Substitutions in a nanobody directed at an HTH cro/C1-type domain-containing protein

A lysine on the first helix of the target, an HTH cro/C1-type domain-containing protein, stood out in the binding site: framework, CDR2 and CDR3 residues of the starting nanobody all converged on it. All structures and outcomes described here were computed, and no affinity was measured.

Target sequence: MDWQKLLKEIYASGLTQKEMAKKLGVSQPWVNAVLQGRRGKKVSFDIGMAIKSLHETVKVKKIKQITYE

Starting nanobody sequence: QVQLQESGGGLVQAGGSLRLSCKASGITFSRYSTTWYRQAPGKERELVALITRDGRTFTVDSVKGRFTISRDNVQNTVYLEMNNLKPEDTAVYYCNAELIGTFEEYWGQGTQVTVSS

Predicted structure:
Amino acid sequence: MDWQKLLKEIYASGLTQKEMAKKLGVSQPWVNAVLQGRRGKKVSFDIGMAIKSLHETVKVKKIKQITYE
Amino acid sequence: QVQLQESGGGLVQAGGSLRLSCKASGITFSRYSTTWYRQAPGKERELVALITRDGRTFTVDSVKGRFTISRDNVQNTVYLEMNNLKPEDTAVYYCNAELIGTFEEYWGQGTQVTVSS
Repeated sequence: MDWQKLLKEIYASGLTQKEMAKKLGVSQPWVNAVLQGRRGKKVSFDIGMAIKSLHETVKVKKIKQITYE
Repeated sequence: QVQLQESGGGLVQAGGSLRLSCKASGITFSRYSTTWYRQAPGKERELVALITRDGRTFTVDSVKGRFTISRDNVQNTVYLEMNNLKPEDTAVYYCNAELIGTFEEYWGQGTQVTVSS
């Protein structure tokens, strides 16, 4: 799983790194480190599920926006 | 039909500057998240900088303060301004555009940047 790409897509959807950290239950420095490529080869099961869930949430919102364009 | 065309690469001495351009046809960059990646021989492709649809930017620490990503919506072009170039910046640079939340993603063919010592 490419956790950097998933976090990049969540960031690009409009969330700040601080908002991402809060929703994922991690620190903002941790989010930054993964976006930087310094971390994120492995994540815990719980954090991985939180990332996938948040990514799906922003994907659903984006699909609705495209439908109205 | 959609094309991303990188340009502006080349050979430059360490300490020099280049500006890469990524011009789009078939899409409008203002609707996309655009990312510059680079890949050196034998290494994994790495994220360098991105600009979001709403204009926010993220740049990796190894190039922060030296590289700046920007977008010109009139020219439908995304730029990567590279200053104080180092031999470690030598790579093929790729432009990527993604409509977040969809399967829509496009890549350019890449432009070579070579920094001599």

Residues were numbered sequentially along each chain, without an antibody numbering scheme. The lysine, target Lys8, was hydrogen-bonded to binder Tyr37, paired with binder Glu98 and flanked by binder Leu47 and Leu50. Each mutant was built on and compared with the best design so far, termed the incumbent. All substitutions were in the nanobody.

The double substitution L50F in CDR2 and G101W in CDR3 was predicted to be tolerated, with no clear change in binding. Phe50 lay against target Lys8 and Tyr11, as leucine had. Where glycine had made little contact, Trp101 spread across target Glu9, Ser13, His55, Val58, Lys59 and Lys62. Binder Glu98 gained a salt bridge to target Lys5, but hydrogen bonds from binder Tyr37 and Thr57 disappeared, perhaps cancelling the gains. The starting design remained the incumbent.

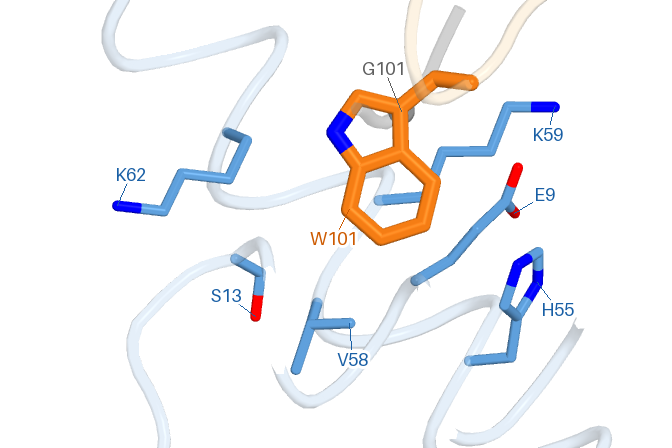
G101W is shown with the old side chain in gray, the new one in orange, and target residues, including Glu9, His55 and Lys62, in blue. Here and below, any dashes link polar atoms that lie close in one sampled model; some don't hold up in repeat predictions, and the text doesn't count them.

The mutant carrying R56P in CDR2 and E105D in CDR3 was predicted to bind far more weakly, and could not be placed reliably on the target. Binder Arg56 had hydrogen-bonded to the backbone of target Tyr11 and Leu15 while resting on Tyr11 and Gly14, and binder Glu105 had paired with target Lys5. Proline cannot donate such bonds and aspartate has a shorter reach, so either substitution could have contributed.

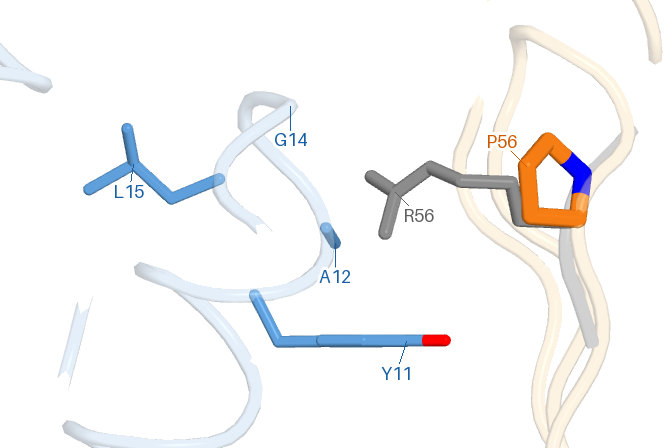
R56P is overlaid on the incumbent's pose near target Tyr11, Ala12, Gly14 and Leu15.

R56Y alone was predicted to be severely damaging, and yielded no dependable model of the complex. Binder Arg56 sat where the target's first helix gives way to a loop, a setting in which backbone carbonyls are often exposed. A guanidinium group can engage several carbonyls at once, which tyrosine presumably could not reproduce.

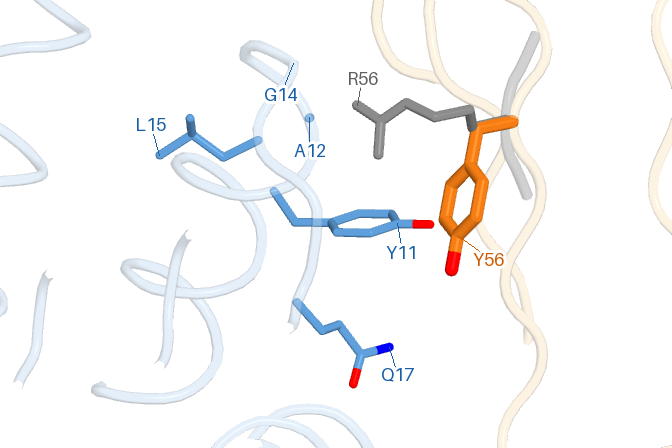
R56Y is superimposed on the incumbent's pose beside target Tyr11, Gly14, Leu15 and Gln17.

With F58L in CDR2, the nanobody was predicted to bind more weakly. The phenylalanine had packed against target Leu35 and Gln36. Leucine is also hydrophobic but may have covered this patch less well than a broad ring, although the mutant's placement was too uncertain to confirm this.

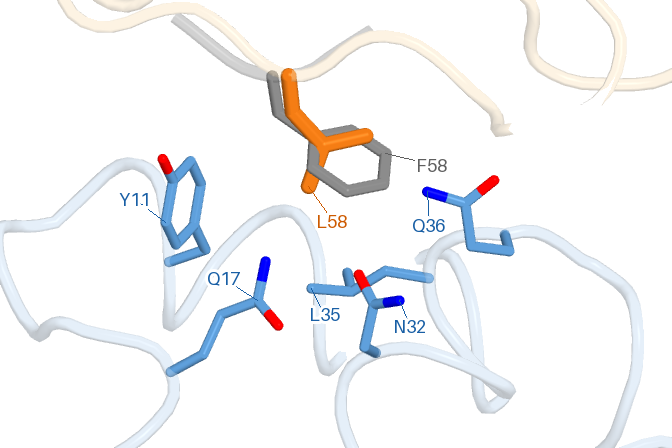
F58L is shown with target Tyr11, Asn32, Leu35 and Gln36.

S33L in CDR1 was predicted to be advantageous. Serine had only grazed target Ala12, whereas leucine packed against both Ala12 and Lys8. The methyl group of alanine and the aliphatic stem of lysine offer nonpolar surface, which the larger side chain probably buried. Binder Glu98 also gained a salt bridge to target Lys5, while binder Ile100 lost contact with target Ser13. This mutant became the incumbent.

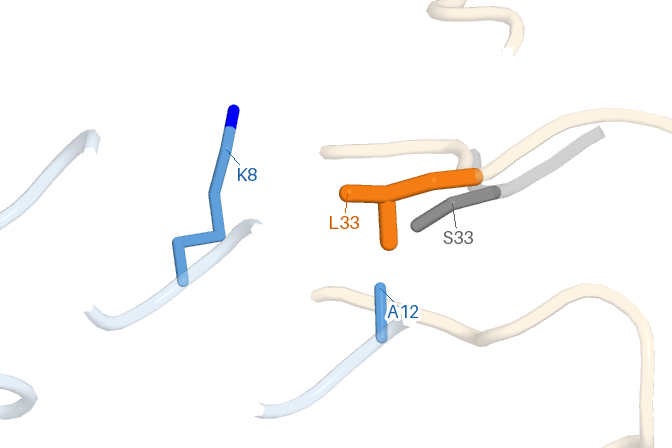
S33L is shown with target Lys8 and Ala12.

T59R in CDR2 was predicted to be tolerated without clear benefit, and was not retained. Threonine had scarcely met target Gln36, and the mutant formed a backbone hydrogen bond to it. The arginine side chain itself found no partner on the target, which may explain the lack of effect.

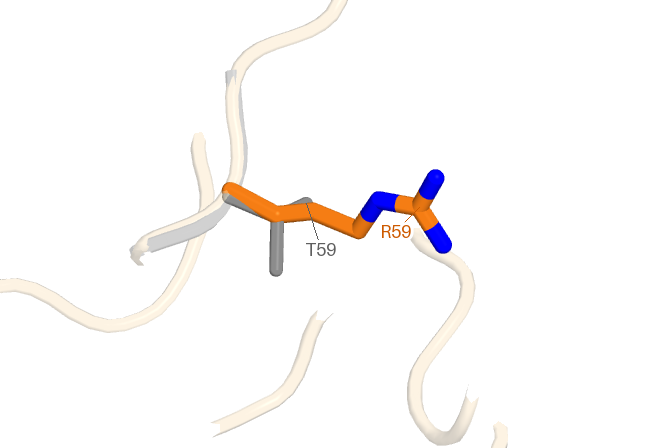
T59R is shown alone, with no target residue near enough to be drawn.

The N96F mutant, altered at the base of CDR3, was predicted to bind about as tightly as the incumbent. Like asparagine, phenylalanine made only marginal contact with target Lys8, so the added bulk apparently went unused. Binder Ile100 lost its packing on target Ala12, and binder Glu105 approached the like-charged target Glu9. Asn96 was kept.

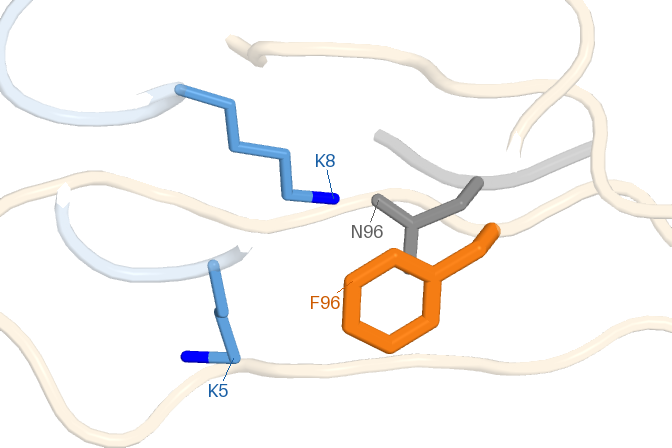
N96F is shown with target Lys5 and Lys8.

Combining N96Q and G101D in CDR3 gave a mutant that was predicted to bind more tightly. Glutamine, a methylene longer than asparagine, reached target Lys8 and formed a hydrogen bond. Asp101 packed against target Lys62 and Ile66, where glycine had contributed little; its charge may have suited this lysine-rich helix, although no salt bridge was seen. Binder Phe103 also gained contact with target Lys59, while binder Ile100 again left target Ala12. The benefit could not be assigned to either substitution alone, and both entered the incumbent.

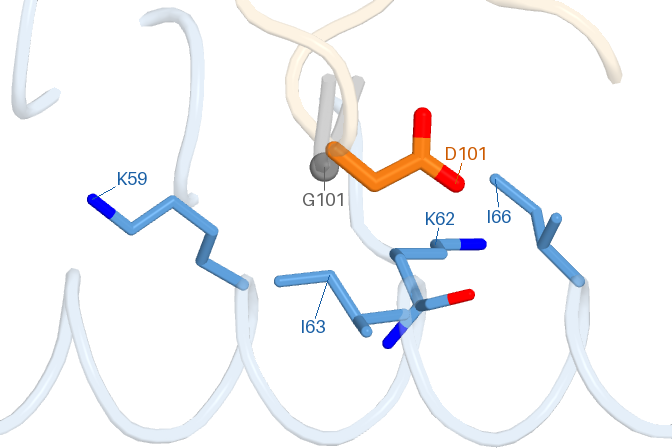
G101D is shown with target Lys59, Lys62, Ile63 and Ile66.

R56H in CDR2 together with E98P in CDR3 was predicted to be highly damaging, and left the binding mode unresolved. Histidine lacks the reach and stable positive charge with which binder Arg56 had met the target backbone. Proline removed the carboxylate that had bridged target Lys5 and Lys8, and may have distorted the loop. The two effects could not be separated.

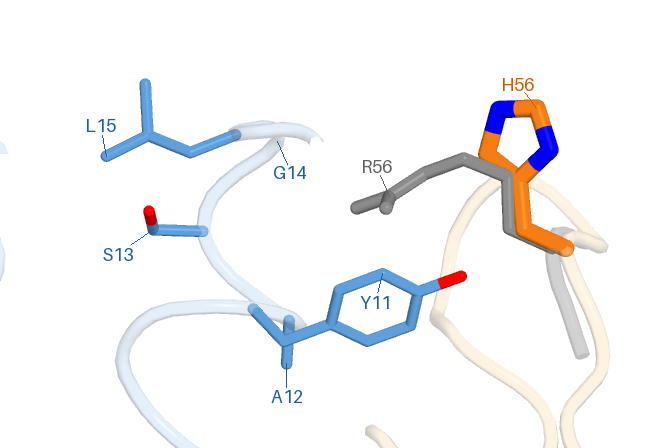
R56H is overlaid on the incumbent's pose near target Tyr11, Ser13, Gly14 and Leu15.

The CDR3 pair E98R and I100D was predicted to bind much more weakly, with no trustworthy placement. Arginine brought a positive charge to the position that had paired with target Lys5 and Lys8. Aspartate replaced an isoleucine that had packed on target Glu9 and Lys62, exchanging nonpolar surface for an acid near another acid. Either mismatch might have been responsible.

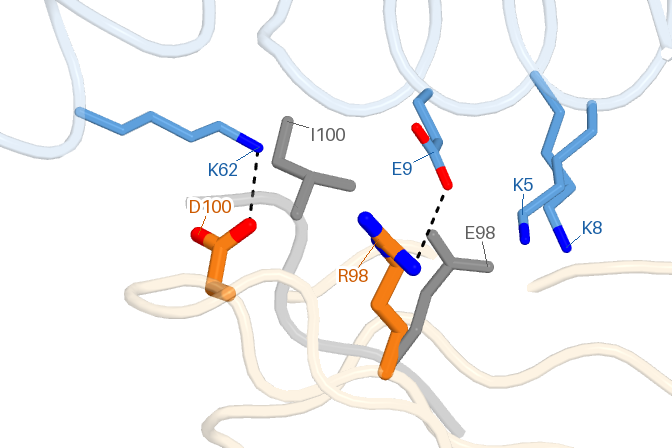
E98R and I100D are shown with target Lys5, Lys8, Glu9 and Lys62.

R53P in CDR2 was predicted to be advantageous. The arginine had stood close to the like-charged target Lys62, whereas proline merely brushed target Ala12. Relief of repulsion was a plausible cause, perhaps aided by a stiffer loop. Binder Phe103 gained packing on target Glu9 and His55, although binder Thr57 lost its backbone hydrogen bond to target Tyr11 and binder Ile100 left target Glu9. Pro53 was carried into the incumbent.

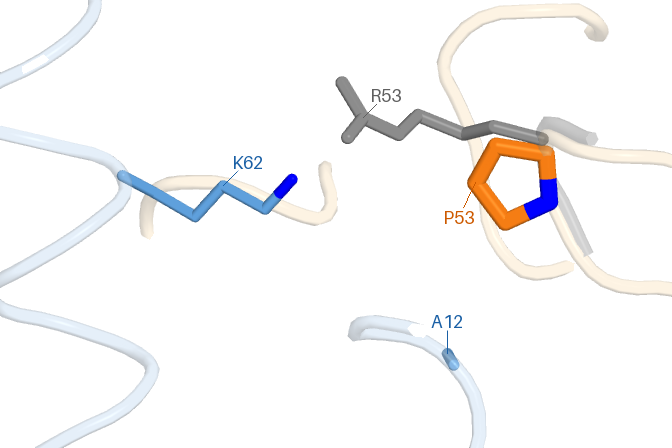
R53P is shown with target Ala12 and Lys62.

The single CDR3 substitution E98K was predicted to be strongly damaging. Glutamate had formed salt bridges with target Lys5 and Lys8 despite lying near target Glu9. Lysine reversed this arrangement, pairing with Glu9 but forfeiting the original bridges and facing the positive charge of Lys5. Satisfying the target's lysines thus appeared to matter much more than satisfying its glutamate, consistent with the proline and arginine mutants at this position.

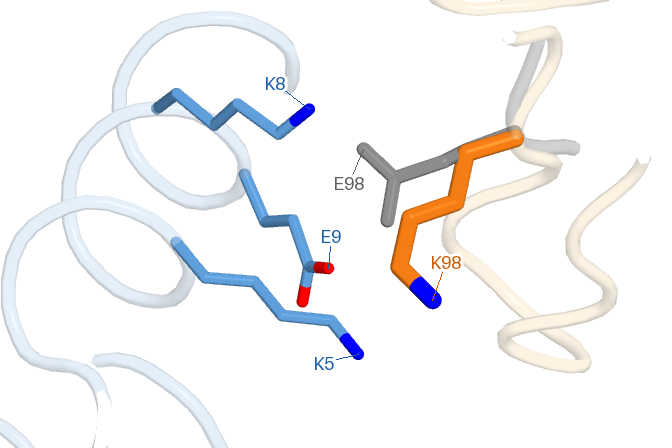
E98K is shown with target Lys5, Lys8 and Glu9.

The T52L mutant in CDR2 was predicted to bind more weakly. Leucine packed on target Tyr11 and Ala12 just as threonine had, while binder Asp101 lost contact with target Ile66. The larger residue may have fitted less comfortably, but the contacts offered no clear explanation.

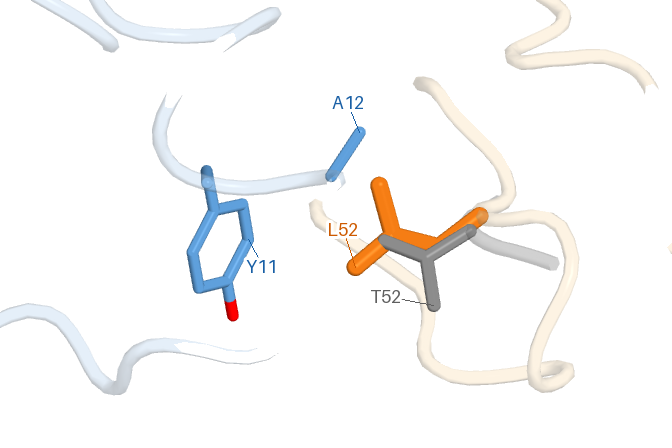
T52L is shown with target Tyr11 and Ala12.

T35H in CDR1 combined with F103Y in CDR3 was predicted to be very damaging, and no convincing complex emerged. In the incumbent, binder Thr35 hydrogen-bonded to target Lys8, and binder Phe103 rested on target Glu9, His55 and Lys59. Histidine may have crowded the lysine, or the added tyrosine hydroxyl may have fitted poorly; neither was tested alone.

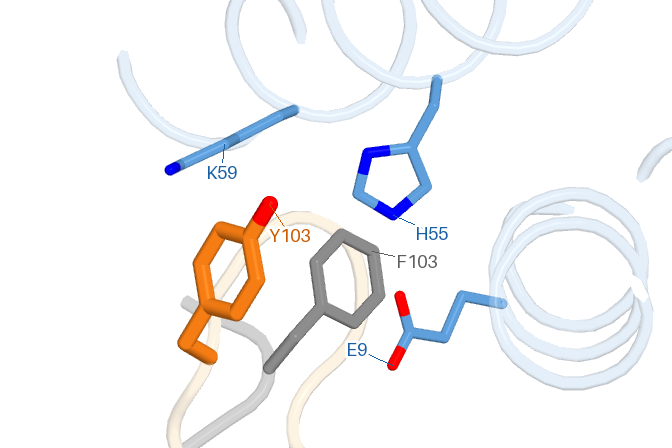
F103Y is superimposed on the incumbent's pose beside target Glu9, His55 and Lys59.

F103H was predicted to be tolerated, leaving the incumbent in place. Histidine traded the packing of phenylalanine for a hydrogen bond to target Lys59, and binder Ile100 regained contact with target Glu9 and Ser13. These changes seemed to balance, suggesting that this CDR3 position could accept a polar ring.

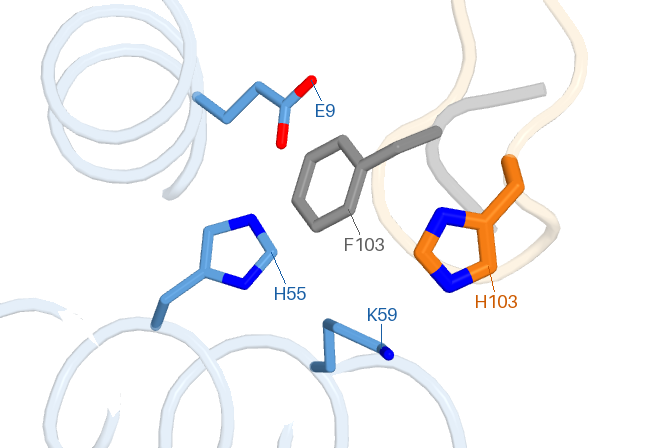
F103H is shown with target Glu9, His55 and Lys59.

With D101L in CDR3, the nanobody was predicted to bind more weakly. Aspartate had lain against target Lys62 and Ile66, whereas leucine packed on Lys59 and Ile63. Binder Thr57 recovered its backbone hydrogen bond to target Tyr11, but this did not compensate. The result suggested that an acid suited this basic surface better than a hydrophobic residue of similar size.

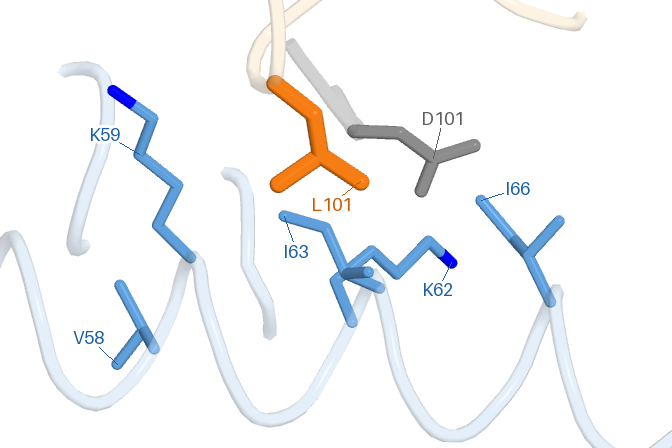
D101L is shown with target Lys59, Lys62, Ile63 and Ile66.

The mutant bearing R56L in CDR2 and E105Y in CDR3 was predicted to bind far more weakly, and its position on the target was uncertain. The leucine side chain could not replace the hydrogen bonds of arginine to the backbone of target Tyr11 and Leu15, and tyrosine lacked the charge to pair with target Lys5. The loss of Arg56 may have sufficed, given the R56Y result, but a contribution from E105Y was not excluded.

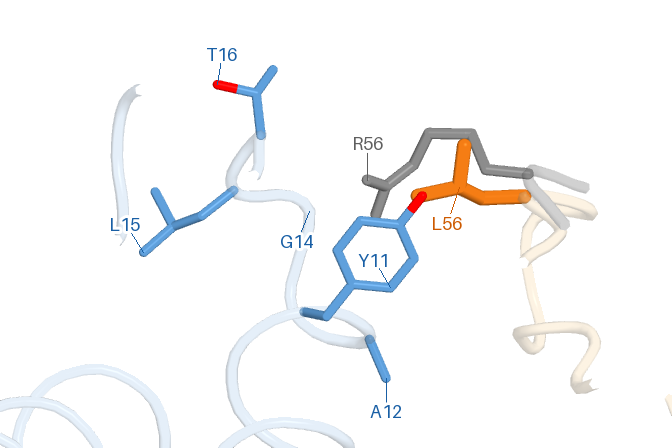
R56L is overlaid on the incumbent's pose near target Tyr11, Gly14, Leu15 and Thr16.

The best design overall carried S33L, R53P, N96Q and G101D. It was predicted to bind far more tightly than the starting nanobody, and its interface was modelled with confidence.

Final nanobody sequence: QVQLQESGGGLVQAGGSLRLSCKASGITFSRYLTTWYRQAPGKERELVALITPDGRTFTVDSVKGRFTISRDNVQNTVYLEMNNLKPEDTAVYYCQAELIDTFEEYWGQGTQVTVSS

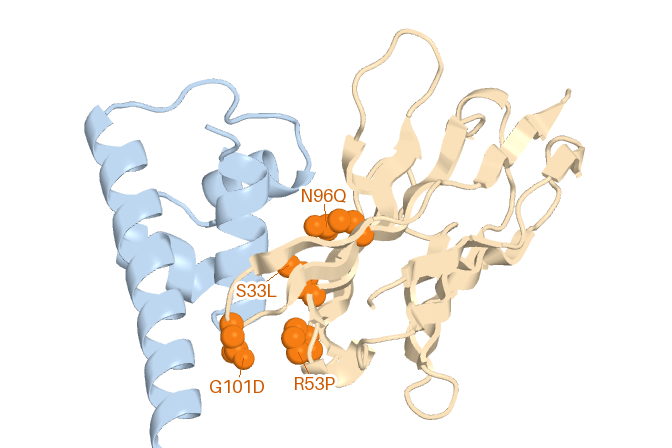
The final complex is shown with the target in pale blue, the binder in pale orange and the substituted side chains as orange spheres.

Taken together, the predictions favored a binder that surrounded target Lys8 with hydrogen-bonding partners (binder Thr35, Tyr37 and Gln96) and nonpolar packing (binder Leu33 and Leu50). They favored an acid at binder position 98, between target Lys5 and Lys8, with binder Glu105 also pairing with Lys5. Arginine was preferred at binder position 56, against the target backbone at Tyr11 and Leu15, as were the compact threonine at 52 and an aromatic ring at 58, over target Leu35 and Gln36. Binder Asp61 held target Gln36 and Arg38 in both the starting and final models but was never varied. Near target Lys62, the predictions favored aspartate over leucine at binder position 101 and proline over arginine at 53, while position 103 accepted phenylalanine or histidine. They argued against replacing binder Arg56, placing positive charge beside the target's lysines, or adding bulk at binder position 52, where it gained no new contact.